The target is a DUF302 domain-containing protein from Fusibacter.

Target sequence: MNVNYKIQSHKSFEDTIEDLVESLKEQQFGVLWTFDLKGKLVEKGLDYDRQYTILEVCNPKQALDVLNTNHEAGFFLPCKIIVYEDHGDIYVGMPRPTSLIGLLGDSALISAAETVESSLKTAILKSCEVFNEKDLKHQ

Starting binder, a nanobody (numbered sequentially, not by an antibody scheme): EVQLVESGGGQVETGGSLRLSCQASGSTFSDLDNAWFRQRPGKEREFVATIDADTGIPTYGSSVKGRFTISRDNAKSTVYLQMNSLKPEDTAVYYCYALENNRQSWGQGTQVTVSS

Co-folded model of the target and the binder:
Amino acid sequence: MNVNYKIQSHKSFEDTIEDLVESLKEQQFGVLWTFDLKGKLVEKGLDYDRQYTILEVCNPKQALDVLNTNHEAGFFLPCKIIVYEDHGDIYVGMPRPTSLIGLLGDSALISAAETVESSLKTAILKSCEVFNEKDLKHQ
Amino acid sequence: EVQLVESGGGQVETGGSLRLSCQASGSTFSDLDNAWFRQRPGKEREFVATIDADTGIPTYGSSVKGRFTISRDNAKSTVYLQMNSLKPEDTAVYYCYALENNRQSWGQGTQVTVSS
């Protein structure tokens, strides 16, 4: 079982992020913080030439539910989504909430983690252009 | 690897209904996240509907919400798309999609043509 969920997007990096923010809003997730990791590495004088942005996202009602169940769920809040470039391709991915919650060993959190994961997978899938004309020729 | 085979496409009049089927093989069906996409003439492939493997919660594209229903039958390893109140702009090739362990699979597509 993969510990992460990841989709290739065939949109530009910027369009993928824009559509991701809108898709998250449709799923009742707000973006609390956006971190330009490429920009930070370059600011520190490091040679990094690929786009990489981290978003921290939250559905406040779902966050309240998990915290009411187990305060240590906060180790994994807010949810994290990455958008990055690798060899010219754009990816959107996250650690699976069900995988992260599994680290706590609290079975009472599993159903809530599944709900969060379902919402985030939907937002990610809708934000990506998962197919292009080049891929059609090889399928 | 997951193999996907669509069926149920065809020609129908405006206002009519069709049900598309997609039979999956080569994987544990209950673990697949399934979706339908379509490609209208001259357009890029677009999202139609998805259904979550764990929760069974469906989500729809805005142009089909209220008219289309995605569902699953785990015993038959089949995902369905019930299309009601069809319009000429629903004319497209419809593709079944599955994601397992971050690996995507596509069906060959089935043509839906909605006549005026």

Nothing here is measured; every structure and every effect on binding is a computed prediction.

## Variant 1

Is complex formation with the target predicted to be favoured or disfavoured by the binder replacements D54R and Q104E?

Result: Favoured, and this variant becomes the running best. In CDR2, D54 lies near the like-charged target E117, whereas R54 packs against and hydrogen-bonds to target T98, though close to the positive target R96. In CDR3, Q104 grazes target V130, while E104 sits near target E129, which gains a salt bridge to binder R45. The new bonds may outweigh the repulsions, but neither replacement can be credited alone.

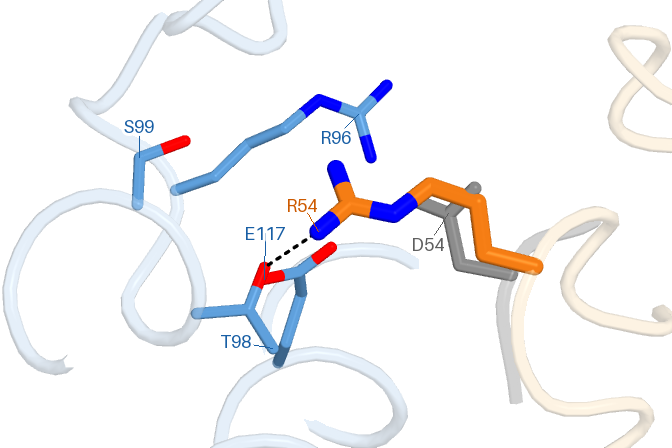
D54R near target R96, T98 and E117, with the old binder laid onto the new pose (old side chain gray, new one orange, target residues blue). Each close-up shows one of several predicted models, with close polar atoms joined by dashes; the text counts only contacts that most of the models share.

## Variant 2

Consider A35M with N102D. Does the pair raise, lower, or preserve predicted binding?

Result: Lowers it sharply, so the running best stays. Binder A35 lightly touches target L125, while N102 hydrogen-bonds to target N4 and the K6 backbone. The variant has no reliable placement. Methionine may crowd the interface, and aspartate lacks asparagine's hydrogen-bond donor.

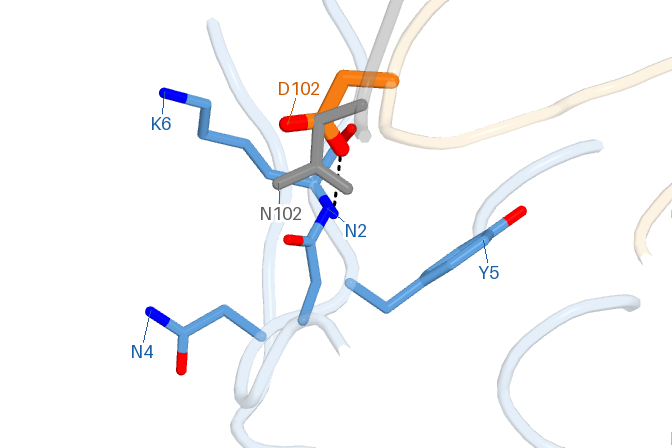
N102D beside target N4, Y5 and K6.

## Variant 3

Is A35V with T59H favourable or unfavourable for predicted binding?

Result: Strongly unfavourable, and neither is kept. V35 rests more fully on target L125 than alanine does. H59 still lies against target T122 but trades threonine's hydrogen bond there for one to target S118. These plausible contacts do not explain the loss.

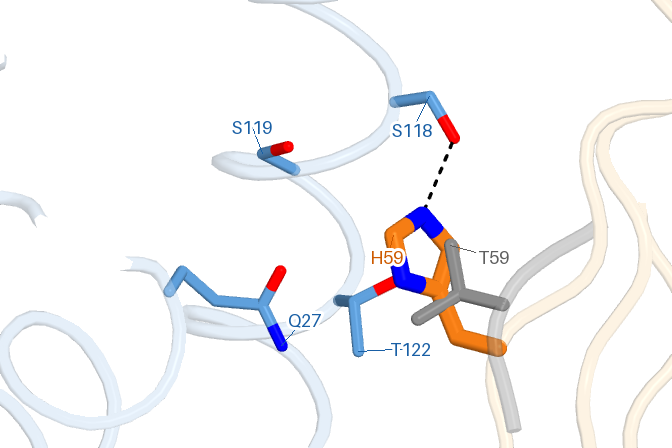
T59H beside target S118, S119 and T122.

## Variant 4

Is the variant with D33I and E104N predicted to bind less well than the running best?

Result: Yes, far less well, and it is dropped. Binder D33 forms a salt bridge with target K121, which isoleucine cannot do. N104 removes a negative charge near target E129, but the modelled complex is too uncertain to show new contacts. Losing the bridge is a plausible cause.

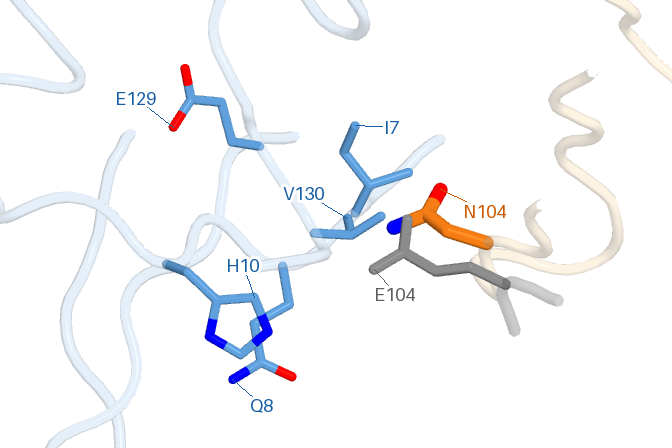
E104N near target I7, Q8 and E129.

## Variant 5

Do R54D and E104R strengthen predicted binding to the target?

Result: No, it stays about the same, and the running best keeps R54 and E104. D54 exchanges contact with target T98 for a salt bridge to target R96, though it sits near the acidic E117 again. R104 turns repulsion from target E129 into a salt bridge and hydrogen-bonds to target H10 and the Q8 backbone. The apparently better charge pairing brings no net gain.

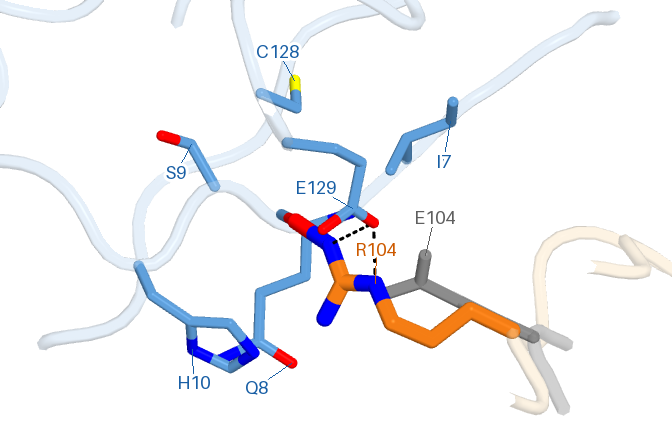
E104R with target Q8, H10 and E129.

## Variant 6

Is modelled complex formation favoured or disfavoured by I57R, T59V, N101D and N102R?

Result: Heavily disfavoured, and the set is discarded. In the running best, I57 rests on target S118, T59 hydrogen-bonds to target T122, N101 grazes target N2, and N102 bonds to target N4 and K6. No dependable pose emerges for the variant. Valine lacks threonine's hydroxyl and the arginines may be too long, but their effects cannot be separated.

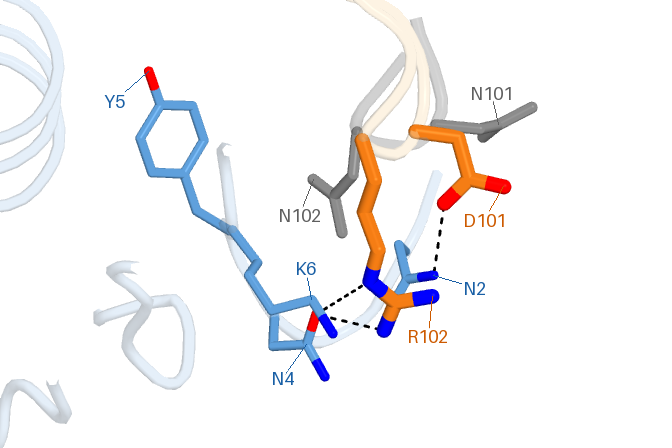
N102R and N101D beside target N2, N4, Y5 and K6.

## Variant 7

Consider F29L, T55S, L99N and N101D. Do they raise, lower, or preserve predicted binding?

Result: They raise it greatly, and all enter the running best. Where N101 only brushes target N2, D101 hydrogen-bonds to its side chain and backbone, perhaps securing the target's N-terminal end. S55 keeps threonine's contact with target E114, and binder position 29 has no steady contact either way. N99 gives up most of leucine's packing against target Y5 and I7, while binder E104 now meets that I7. The gain belongs to the set as a whole.

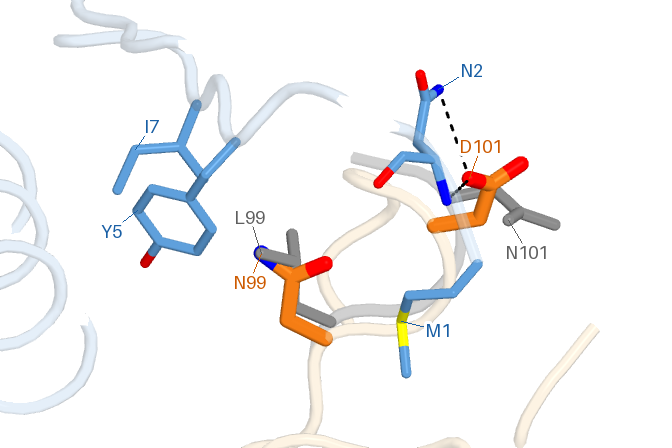
L99N and N101D with target M1, N2, Y5 and I7.

## Variant 8

State whether S55D with E104Q is favourable or unfavourable for predicted binding.

Result: Very unfavourable, so the running best stands. S55 lies against target E114, and aspartate there brings like charges together, a likely cost. Q104 keeps the contact with target I7 and sheds the charge near target E129. The binder also shifts, and its framework residues F37 and E44 lose packing on target V130, F131 and L136.

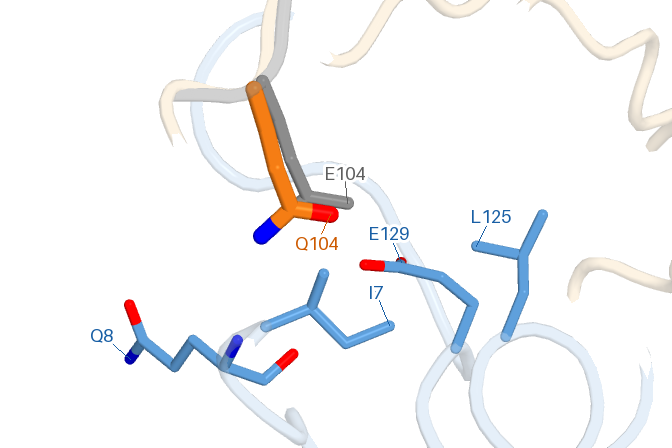
E104Q near target I7, L125 and E129.

## Variant 9

Is the variant with A53T and E104V expected to bind less well than the running best?

Result: Yes, much less well, and it is set aside. Binder position 53 merely moves from grazing target M1 to grazing target K121. V104 loses glutamate's packing against target I7, and binder D101 loses its bond to the target N2 backbone. Valine, although hydrophobic, may lack the necessary reach.

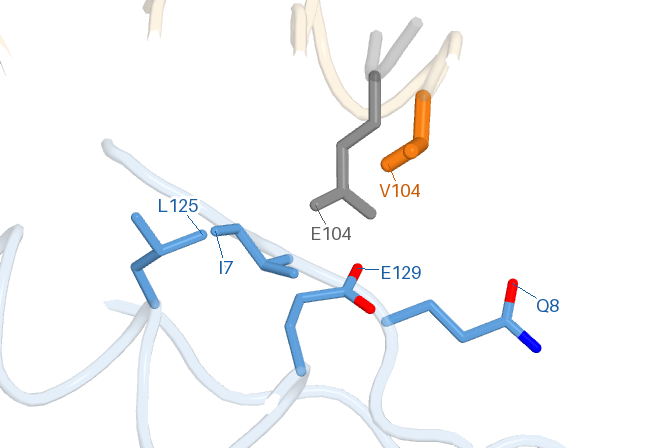
E104V near target I7, L125 and E129.

## Variant 10

Do R54D and E104Q strengthen the binder's predicted hold on the target?

Result: No, it gets weaker, and neither is retained. D54 swaps arginine's packing on target M1 for a salt bridge with target R96 and an acidic neighbour, target E117. Q104 still meets target I7, but binder D101 loses its bond to the target N2 backbone. Variant 8 shares E104Q and falls further, suggesting that S55D is more costly than R54D.

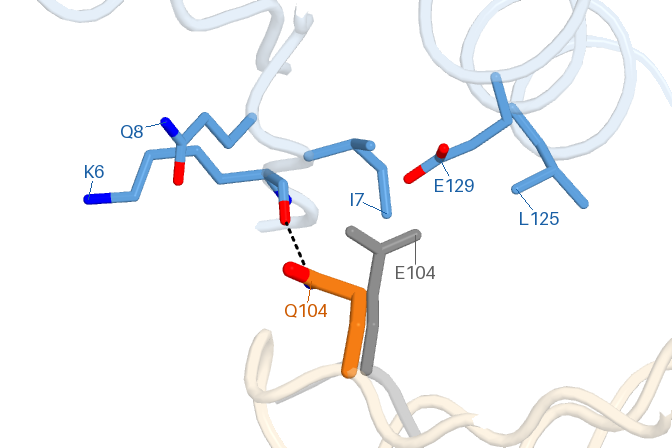
E104Q beside target K6, I7, Q8 and E129.

## Variant 11

Is complex formation predicted to be favoured or disfavoured by D101N and E104D?

Result: Strongly disfavoured, leaving the running best unchanged. N101 loses aspartate's hydrogen bonds to target N2. D104, a carbon shorter than glutamate, no longer packs against target I7 yet remains near the like-charged target E129. Either loss could matter.

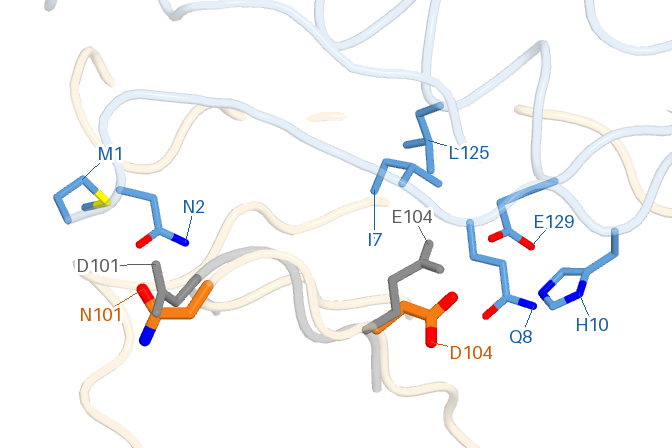
E104D and D101N with target N2, I7 and E129.

## Variant 12

Consider D101N with R103V. Does the pair raise, lower, or preserve computed binding?

Result: Roughly preserves it, and the running best stays. N101 again gives up the bonds to target N2, while binder position 103 makes no lasting contact as arginine or valine. Unless R103V compensates, those bonds appear dispensable, which points to E104D as the main problem in variant 11.

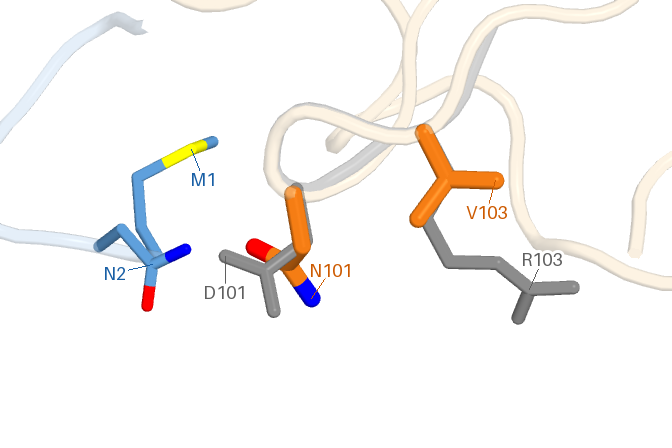
D101N and R103V with target M1 and N2.

## Variant 13

Is Y97M with N99L favourable or unfavourable for predicted binding?

Result: Highly unfavourable, and both are dropped. M97 touches target L125 as tyrosine does, and L99 restores packing on target Y5 and I7. Elsewhere, binder R45 and D101 lose hydrogen bonds to the target backbone. Flexible methionine may seat the binder less well than an aromatic ring, though the local contacts show no defect.

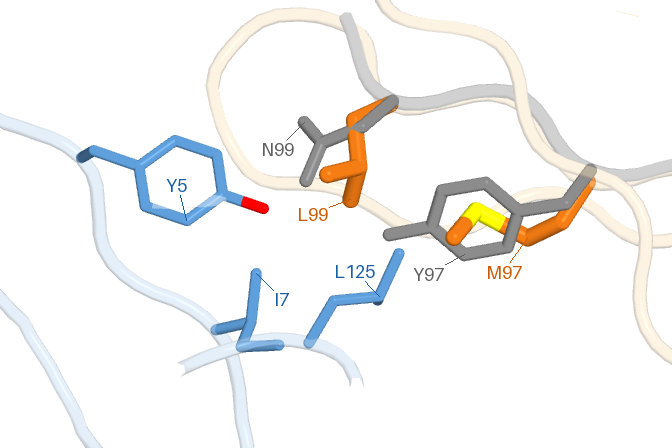
N99L and Y97M beside target Y5, I7 and L125.

## Variant 14

Is the variant with R54S and Y97F predicted to bind less well than the running best?

Result: Yes, far less well, so it is not carried forward. S54 loses arginine's contact with target M1, while F97 keeps target L125 and adds target I7. The missing arginine or tyrosine hydroxyl may matter, but the contacts do not account for so large a drop.

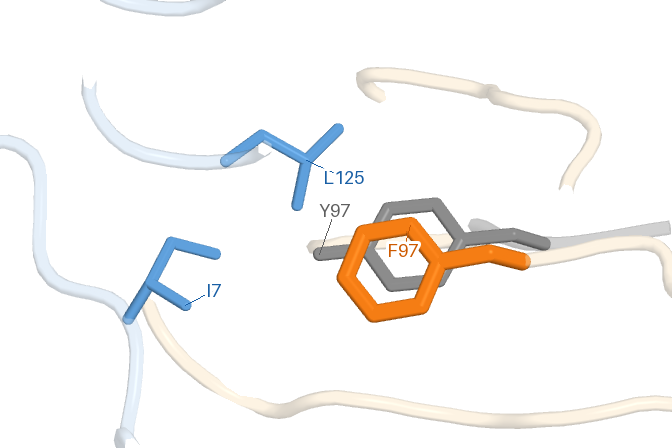
Y97F beside target I7 and L125.

## Variant 15

Do D33I, S55M, Y97I and D101R strengthen modelled binding?

Result: No, it gets much weaker, and none is kept. The original side chains meet target K121, E114, L125 and N2, respectively, and their replacements cannot be placed with confidence. As in variant 4, removing the salt bridge from binder D33 is one suspect.

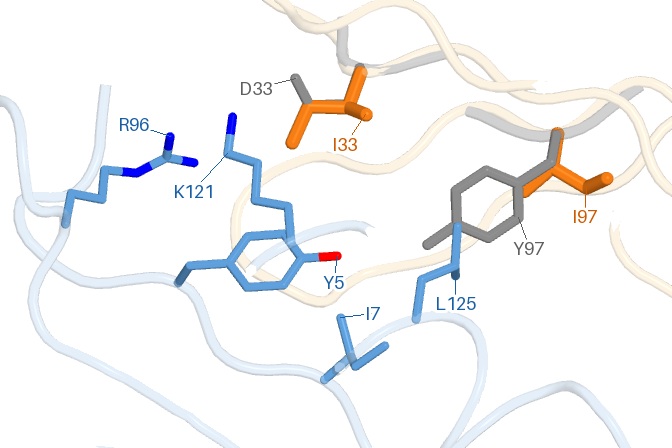
D33I and Y97I near target K121 and L125, with the variant laid onto the earlier design's pose.

## Variant 16

Is predicted complex formation favoured or disfavoured by R54D and Y97I?

Result: Greatly disfavoured, and the running best holds. R54 rests on target M1 and Y97 on target L125, but the variant yields no trustworthy pose. R54D accompanies milder outcomes in variants 5 and 10, so exchanging the flat ring for branched isoleucine is the likelier cause.

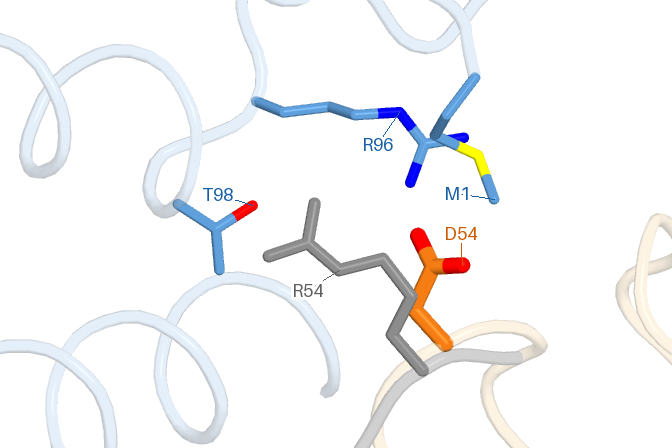
R54D near target M1, R96 and T98.

## Variant 17

Consider D33P, I57V, T59R and D101V. Do they raise, lower, or preserve predicted binding?

Result: They lower it steeply, and the variant is discarded. Its pose is uncertain, so only the old contacts offer clues. Proline cannot bridge to target K121, V57 offers less surface to target E114 and S118, R59 may crowd target T122, and the V101 side chain cannot hydrogen-bond to target N2.

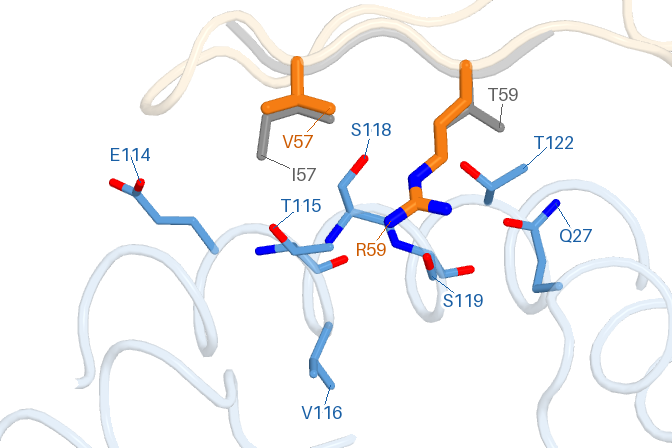
T59R and I57V near target E114, S118 and T122, with the variant laid onto the earlier design's pose.

## Variant 18

State whether P58T with N99Y is favourable or unfavourable for predicted binding.

Result: Favourable, and both join the running best. N99 only skims target Y5 and I7, whereas Y99 packs against them and hydrogen-bonds to the target K6 backbone. A ring with a polar tip seems suited to this strand's mix of hydrophobic side chains and available backbone. Binder position 58 has no steady contact before or after, but removing proline could adjust CDR2, where D52 gains a hydrogen bond to target S118.

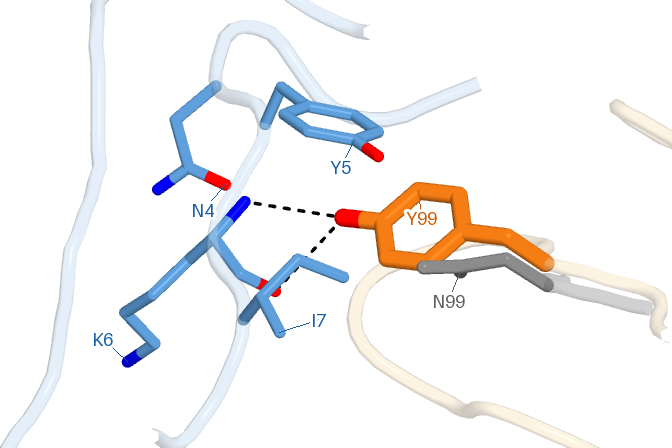
N99Y beside target Y5, K6 and I7.

## The overall best

Variant 18 is the overall best, predicted to bind far better than the starting design. It carries F29L, D54R, T55S, P58T, L99Y, N101D and Q104E.

Final sequence: EVQLVESGGGQVETGGSLRLSCQASGSTLSDLDNAWFRQRPGKEREFVATIDARSGITTYGSSVKGRFTISRDNAKSTVYLQMNSLKPEDTAVYYCYAYEDNRESWGQGTQVTVSS

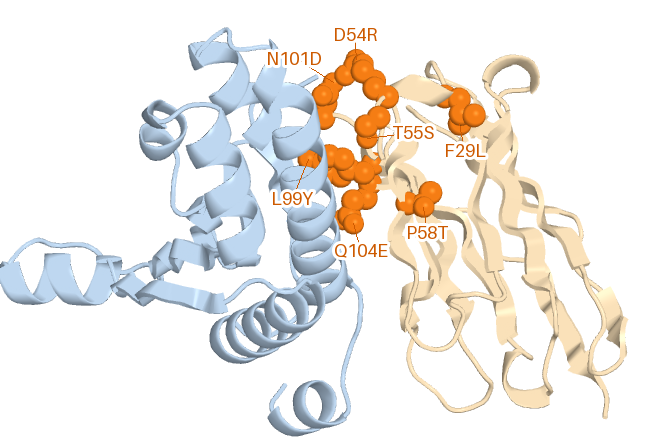
The whole final complex, with the target pale blue, the binder pale orange and side chains that differ from the start as orange spheres.

## What this target wants from a binder

Every variant combines replacements, so preferences at single positions are inferences.

Along the target's N-terminal strand, the predictions favour a CDR3 that combines packing with backbone hydrogen bonds: tyrosine at 99 and asparagine at 102. Position 104 seems to need length, with glutamate reaching target I7 despite the nearby target E129. Arginine is tolerated there alongside R54D, while variants with aspartate, asparagine, valine or a return to glutamine all fall back. Position 101 appears to accept aspartate or asparagine.

Along the target helix, the predictions favour acidic binder residues at 33 and 52 for target K121, tyrosine at 97 against target L125, and a small, uncharged residue at 55 beside target E114. Binder I57 and F47 add hydrophobic packing there, while framework F37, E44, R45 and W106 hold the target from E129 to L136.

The predictions argue against removing binder D33, Y97 or N102, putting an acid at 55, enlarging A35 or replacing T59. An extra salt bridge or the removal of a like-charge pair does not by itself ensure better predicted binding.